A phenylalanine on a loop of the target, a helix-turn-helix DNA binding domain protein, is the landmark of this site. Both its ring and its backbone are available to a partner, and beside it lies a largely hydrophobic surface formed by several helices. The binder is a 63-residue helical minibinder. All structures and binding effects described here are computed, and none is measured.

Target sequence: MTTESTGGLRALIMNTRGERNNAELSRDCGGIPTQSRLQQMATKPIQLFPDPATIKGLARGLNVNVSEVIAACAKDLGLNMGGPDESALQLAGARDLPESSQRVLISMSRELQNLAEQAKSSH

Starting binder: SPDLDKMSIKELTNKLLEDTAKGESKEEIEEVADKLIEKGREKGMQKLTFVAYLYVEVYFRFN

Backbone model:
Amino acid sequence: MTTESTGGLRALIMNTRGERNNAELSRDCGGIPTQSRLQQMATKPIQLFPDPATIKGLARGLNVNVSEVIAACAKDLGLNMGGPDESALQLAGARDLPESSQRVLISMSRELQNLAEQAKSSH
Amino acid sequence: SPDLDKMSIKELTNKLLEDTAKGESKEEIEEVADKLIEKGREKGMQKLTFVAYLYVEVYFRFN
């Protein structure tokens, strides 16, 4: 019995892979992530949010919603999931839908703009 | 269409928000979002990358 029992990409993979080995799982993901990448994800937390193809591949191969993969990645990275992020995960996942999805999108737009303003741009 | 490779994170964010407000095609919105995510990842901006992913998922669920 694990003391953490929650989250993270390793936990998602181990809880949903069944009896498949990494080569089989990679094939079910459409080849991305590769077998060796799957091994890395299962052994230590990621240090960088994966690219869109990896996110989509994992969702396909593990047969879970993309939002579950995104949440697991955020957990590995130690990202705070309060406020509009938590509401957005509920809306994107298989949970009941809040009455005002437009209000959540507006809040997330503001959050995204604020984060983009904090970026030091270089062309 | 603009050359997305040359746009800053701020410009890409504004374009993403503008395109979703106008109801642009899924293909256009995904292209802009993927570029924003690529640049966020390159600069190590993990929270921005996460929020961009979530914004797009919520948007497409309801539009």

Edits always refer to the binder, and each trial is compared with the parent sequence, the best design up to that point.

## Trial 1: position 61

The predicted effect of p.Arg61Pro is strongly negative. Arg61, late in the binder's fourth helix, hydrogen-bonds to the backbone of target Leu91 and lies against Ala92 and Leu97. The variant has no reliable pose, perhaps because proline lacks that reach and disturbs the helix.

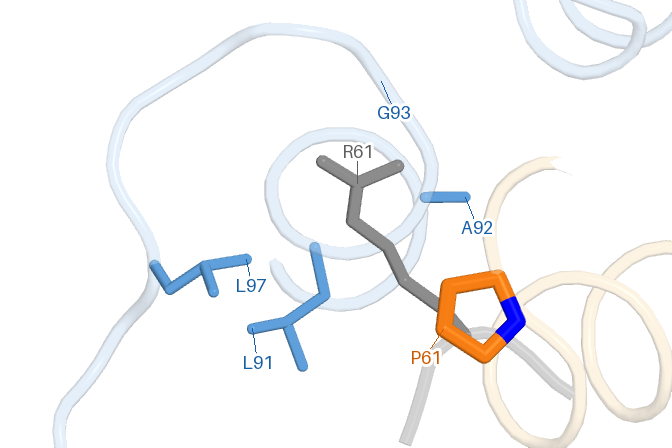
p.Arg61Pro overlaid on the parent pose near target Leu91, Ala92 and Leu97, with the old side chain gray, the new orange and target residues blue. The close-ups each come from a single predicted structure, whose polar contacts are dashed; the discussion ignores those that don't recur across predictions.

## Trial 2: position 46

With p.Gln46Asn, the design scores far below the parent sequence. Gln46, at the start of helix 4, touches target Leu48, Leu77 and Leu79 and hydrogen-bonds to the Phe49 backbone. Asparagine holds the same amide one carbon closer, probably too short here, and no convincing complex emerges.

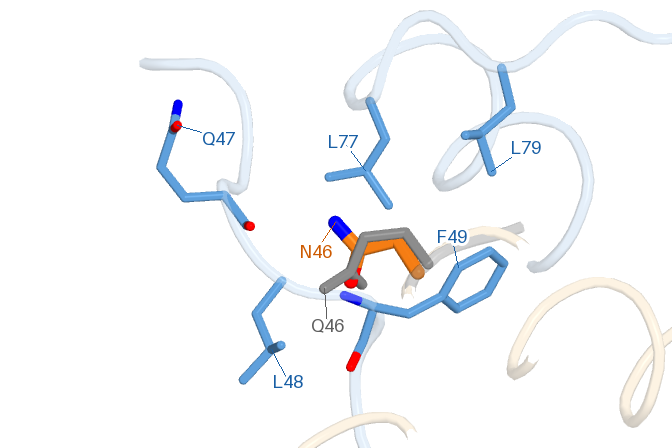
p.Gln46Asn overlaid on the parent pose near target Leu48, Phe49 and Leu79.

## Trial 3: position 43

The edit p.Lys43Gln comes out ahead in the prediction. Lys43, in helix 3, has no consistent contact, whereas glutamine hydrogen-bonds to the backbone of target Lys120. A neutral amide may approach that lysine more easily than another positive charge. Gln43 joins the parent sequence.

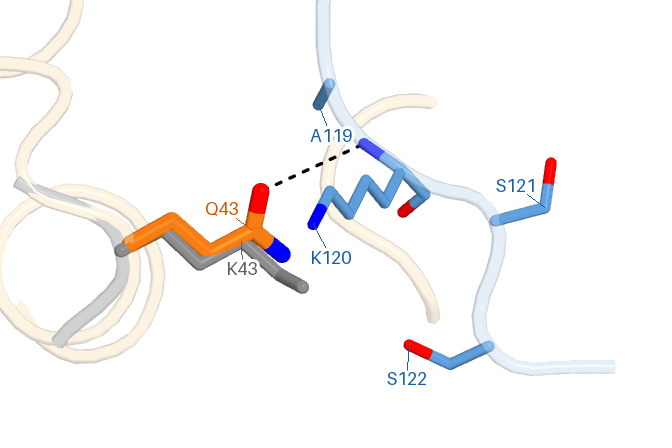
p.Lys43Gln beside target Ala119, Lys120 and Ser121.

## Trial 4: positions 52 and 62

Together, p.Ala52Ser and p.Phe62Trp have a large negative predicted effect. In helix 4, Ala52 only grazes target Leu112, while Phe62 rests on Leu97 and Ser101. The variant cannot be placed confidently, and either the added hydroxyl or the larger ring could be responsible.

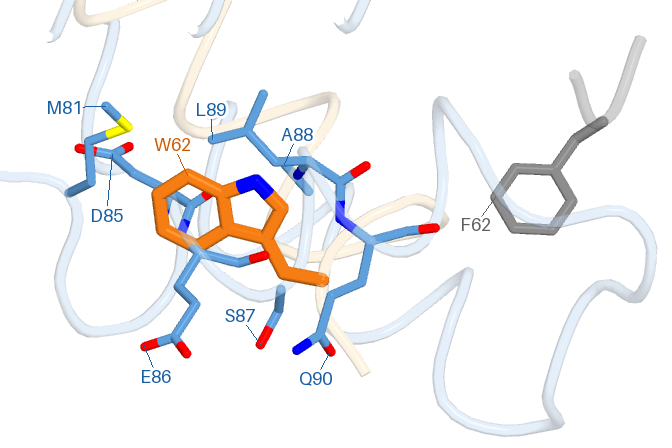
p.Phe62Trp overlaid on the parent pose near target Met81, Asp85 and Leu89.

## Trial 5: positions 8 and 48

The pair p.Ser8Tyr and p.Leu48Phe falls far behind in the prediction. Binder Ser8 is a loop residue with no lasting contact, while binder Leu48, in helix 4, fits against target Leu115 and Ala116. No dependable pose results. Crowding by the phenylalanine is plausible, but the edits are not separated.

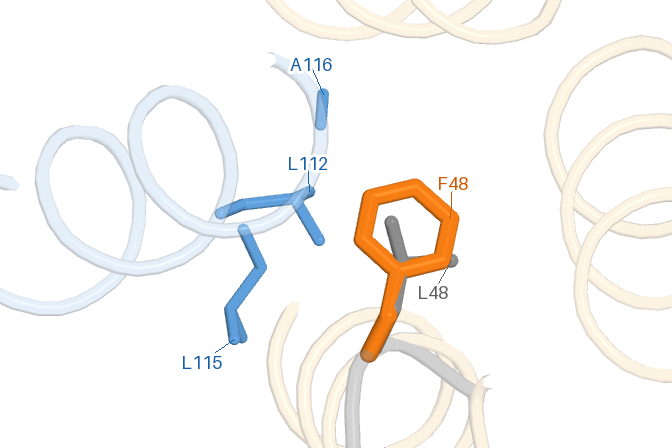
p.Leu48Phe overlaid on the parent pose near target Leu112, Leu115 and Ala116.

## Trial 6: position 6

For p.Lys6Asn, the predicted effect is essentially neutral. Neither side chain at this helix 1 position engages the target steadily, which probably explains the indifference. The parent sequence keeps Lys6.

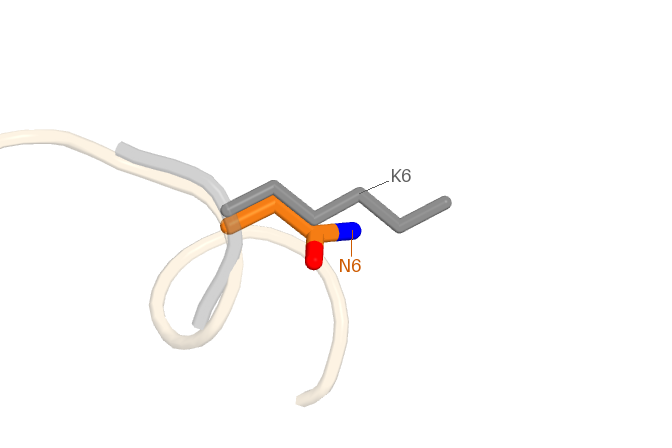
p.Lys6Asn, with no target residue near enough to draw.

## Trial 7: position 50

The p.Phe50Arg variant scores far below the parent sequence. Binder Phe50 projects from helix 4 into a pocket lined by target Phe49, Ile70, Ala74, Leu79 and Met81, with Asp85 alongside. Arginine would bring charge into mostly nonpolar surroundings, a likely reason the pose becomes uncertain.

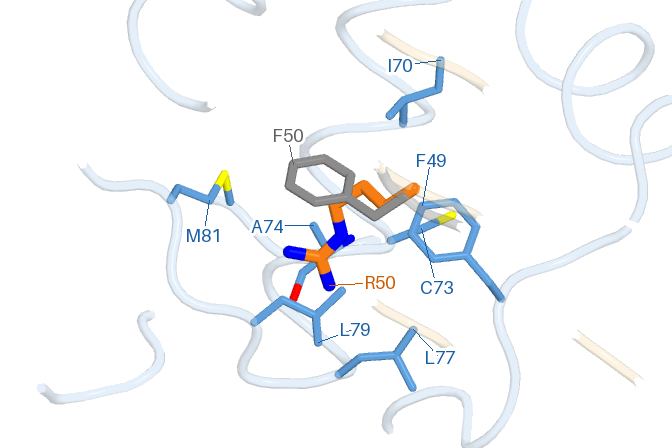
p.Phe50Arg overlaid on the parent pose near target Phe49, Ile70 and Leu79.

## Trial 8: position 48

Introducing p.Leu48Pro has a sharply negative predicted effect. The leucine's fit against target Leu115 and Ala116 gives way to no credible pose. Proline offers less nonpolar reach and may also distort the main binding helix.

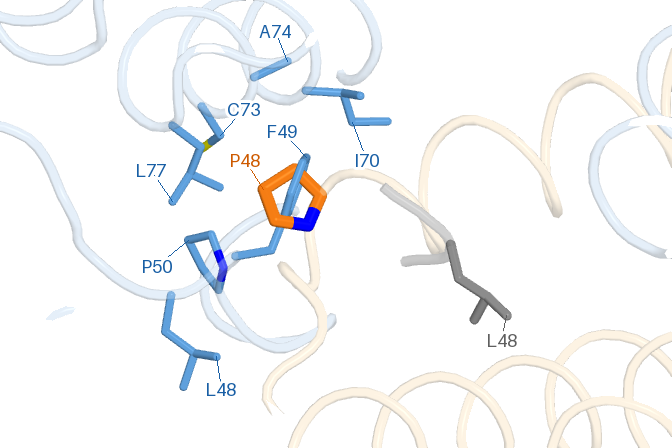
p.Leu48Pro overlaid on the parent pose near target Leu48, Phe49 and Pro50.

## Trial 9: position 54

With p.Leu54Ile, the design comes out behind in the prediction. Leu54, midway along helix 4, meets target Ile70, Asp85, Ala88, Leu89 and Met108. Isoleucine loses the first two, although binder Phe50 picks up Leu89 and Val58 picks up Ala92. Branching next to the backbone may hinder the reach toward Ile70.

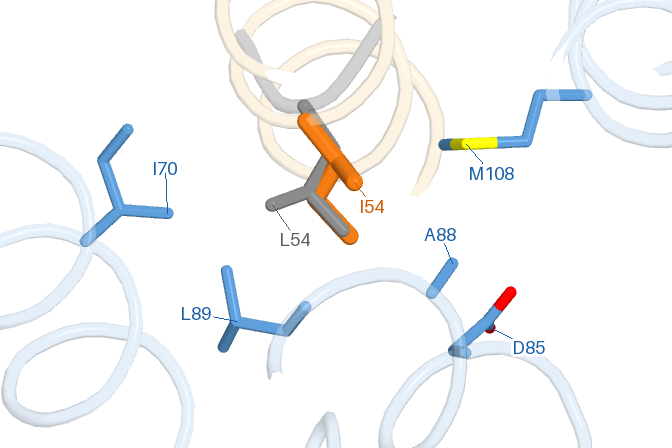
p.Leu54Ile among target Ile70, Asp85, Ala88, Leu89 and Met108.

## Trial 10: positions 47 and 49

Combining p.Lys47Arg and p.Thr49Val gives a positive predicted effect. In helix 4, Arg47 retains the lysine's salt bridges to target Asp85 and Glu111, hydrogen bond to the Asn80 backbone and contact with Leu115. Val49, like threonine, sits against target Phe49. Unchanged contacts do not explain the gain, which could reflect arginine's broader charged group or valine's nonpolar surface. Both edits are carried forward.

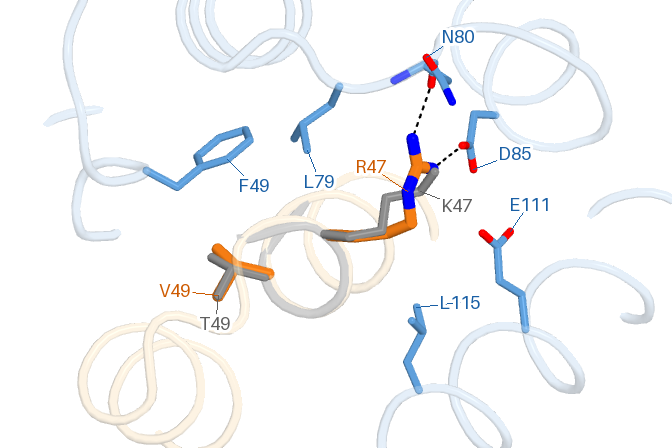
p.Lys47Arg and p.Thr49Val with target Phe49, Asn80, Asp85 and Glu111.

## Trial 11: positions 13 and 50

Pairing p.Thr13Gln with p.Phe50Arg leaves the design far behind in the prediction. Thr13, in helix 2, lies against target Leu112, Gln113 and Ala116, and Phe50 fills its pocket. The variant finds no trustworthy pose. Arg50 did that alone earlier, so little can be learned about Gln13.

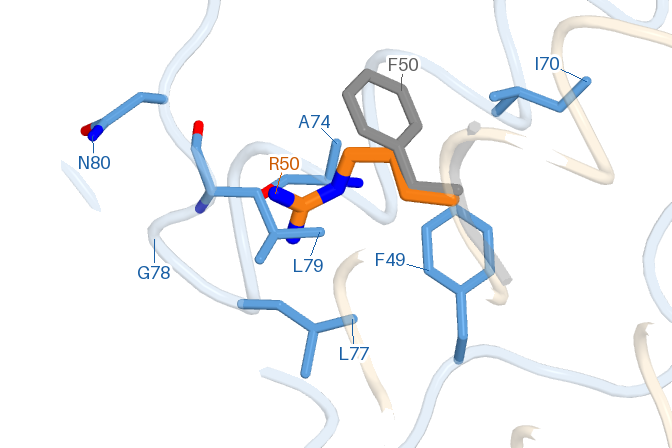
p.Phe50Arg overlaid on the parent pose near target Phe49, Ala74 and Leu77.

## Trial 12: position 50

The predicted effect of p.Phe50Val is heavily negative. Valine still touches target Phe49 and Leu79 but loses Ile70, Ala74, Met81 and Asp85. Being nonpolar is apparently not enough, and the pocket needs filling.

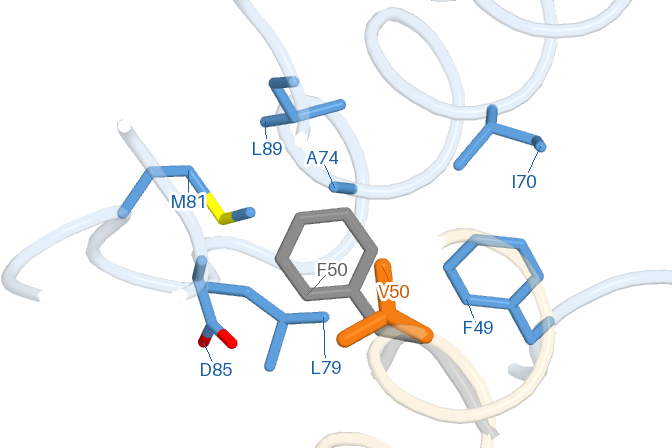
p.Phe50Val amid target Phe49, Ile70, Ala74, Leu79 and Met81.

## Trial 13: positions 48 and 55

A design with p.Leu48Trp and p.Tyr55Val scores far below the parent sequence. The binder docks differently, with Trp48 on target Ala92 instead of Leu115 and Ala116. Val55, also in helix 4, keeps the tyrosine's contact with Met108 but loses Leu105. Added bulk at one position, lost bulk at the other, or both may drive the shift.

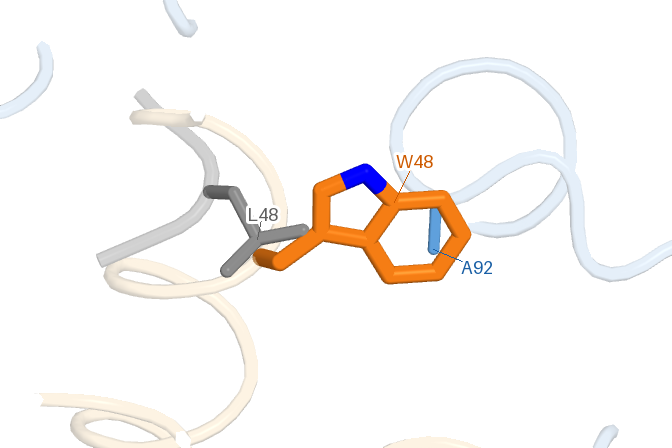
p.Leu48Trp near target Ala92, with the old binder overlaid on the new pose.

## Trial 14: positions 41 and 61

Making both p.Arg41Asp and p.Arg61Asp has a large negative predicted effect. Arg41, in helix 3, runs along target Leu48, Pro50 and Asp51 and hydrogen-bonds to the Phe49 backbone. Arg61 by now touches Ala92, bonds to the Ala94 backbone and sits against the like-charged Arg95. No reliable pose remains. Asp41 might repel Asp51, though neither edit is isolated.

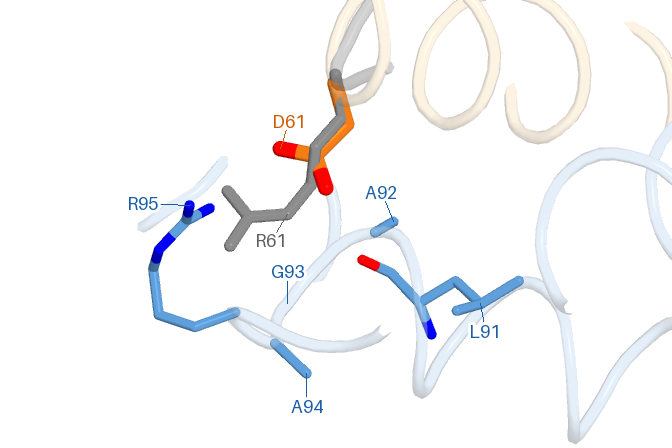
p.Arg61Asp overlaid on the parent pose near target Ala92, Ala94 and Arg95.

## Trial 15: position 41

The edit p.Arg41Tyr comes out far behind in the prediction. Tyrosine touches target Phe49 and hydrogen-bonds to the backbone there and at Pro50, but gives up arginine's packing against Leu48, Pro50 and Asp51. Binder Gln46 also loses Leu79. A flexible, positive side chain seems better suited to this loop and its aspartate.

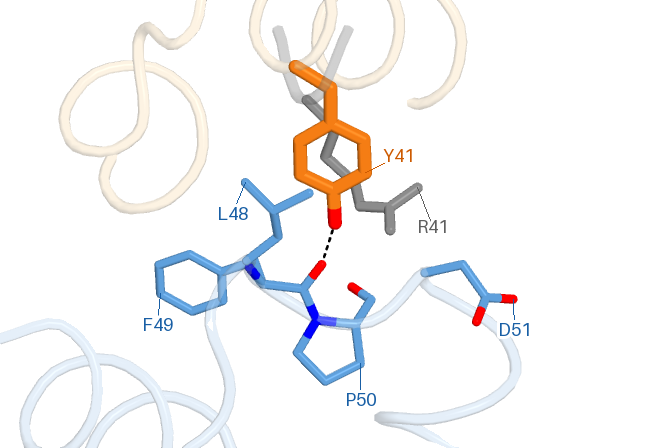
p.Arg41Tyr beside target Leu48, Phe49, Pro50 and Asp51.

## Trial 16: position 50

With p.Phe50Ile, the design scores far below the parent sequence. Isoleucine reaches target Phe49, Ala74 and Leu79 but misses Ile70, Met81 and Asp85. Elsewhere, binder Arg41 loses target Leu48 and binder Leu54 loses Met108. Like valine, it probably cannot stand in for a broad, flat ring.

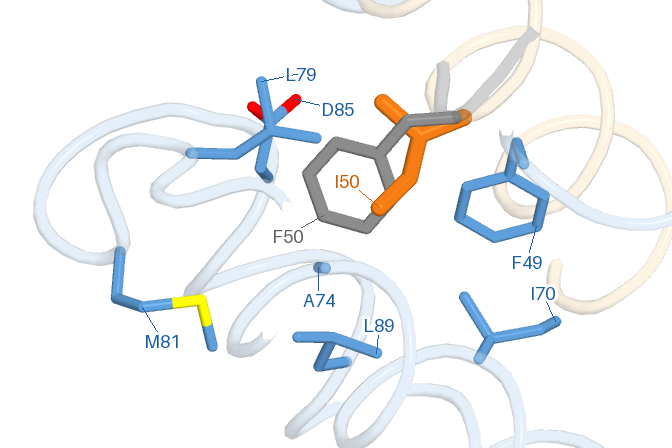
p.Phe50Ile amid target Phe49, Ile70, Ala74, Leu79 and Met81.

## Trial 17: position 54

For p.Leu54Lys, the predicted effect is positive. Lysine keeps target Ile70 and adds Met81, while leaving Asp85, Ala88, Leu89 and Met108. Binder Phe50 gains Asn80, Glu57 gains Ser67 and Val58 gains Leu89. Meanwhile Gln46 loses Leu79, Phe50 loses Asp85, and the Arg47 salt bridge to Asp85 disappears. This mixed exchange does not clearly explain the improvement, though an unbranched chain may reach where isoleucine could not. Lys54 is kept.

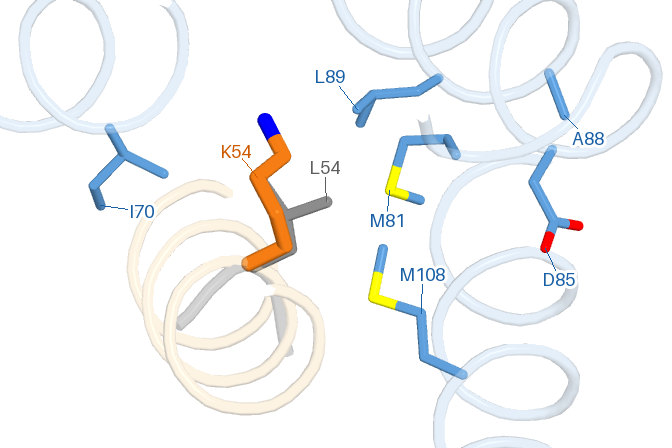
p.Leu54Lys with target Ile70, Met81, Asp85 and Leu89.

## The resulting design

The best design carries p.Lys43Gln, p.Lys47Arg, p.Thr49Val and p.Leu54Lys. It scores far above the starting binder, with a confidently predicted interface.

Final binder: SPDLDKMSIKELTNKLLEDTAKGESKEEIEEVADKLIEKGREQGMQRLVFVAYKYVEVYFRFN

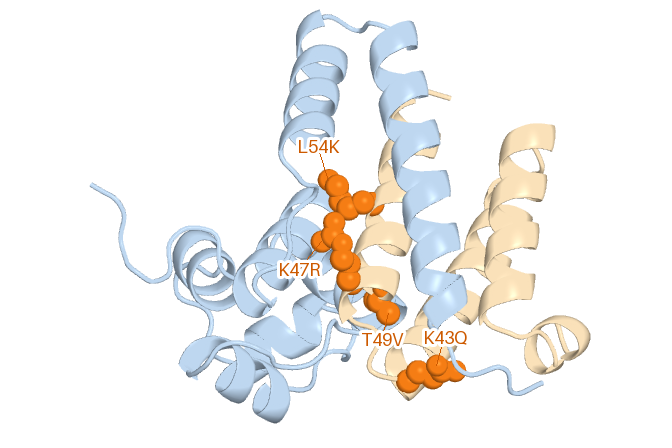
The final complex, with the target pale blue, the binder pale orange and side chains that differ from the start as orange spheres.

## What this target wants

The predictions favor an intact fourth helix with phenylalanine at binder position 50, filling the pocket between target Phe49, Ile70, Ala74, Leu79 and Met81. Around it, they favor Arg41 and Gln46, both long enough to hydrogen-bond to the Phe49 backbone, and leucine at binder position 48 against Leu115 and Ala116.

They also favor a neutral amide at 43 near target Lys120 and a long, flexible lysine at 54 across Ile70 and Met81. Arg47, bridging to Glu111, and nonpolar Val49 are supported only as a pair. Binder Val51, Tyr53, Val58 and helix 2 supply further modelled packing, though none is tested alone.

The predictions argue against proline in helix 4, charged or smaller side chains at 50, a shorter amide at 46, tyrosine at 41 and isoleucine at 54. Aromatics at 48 also look unfavorable, but that evidence comes only from paired edits.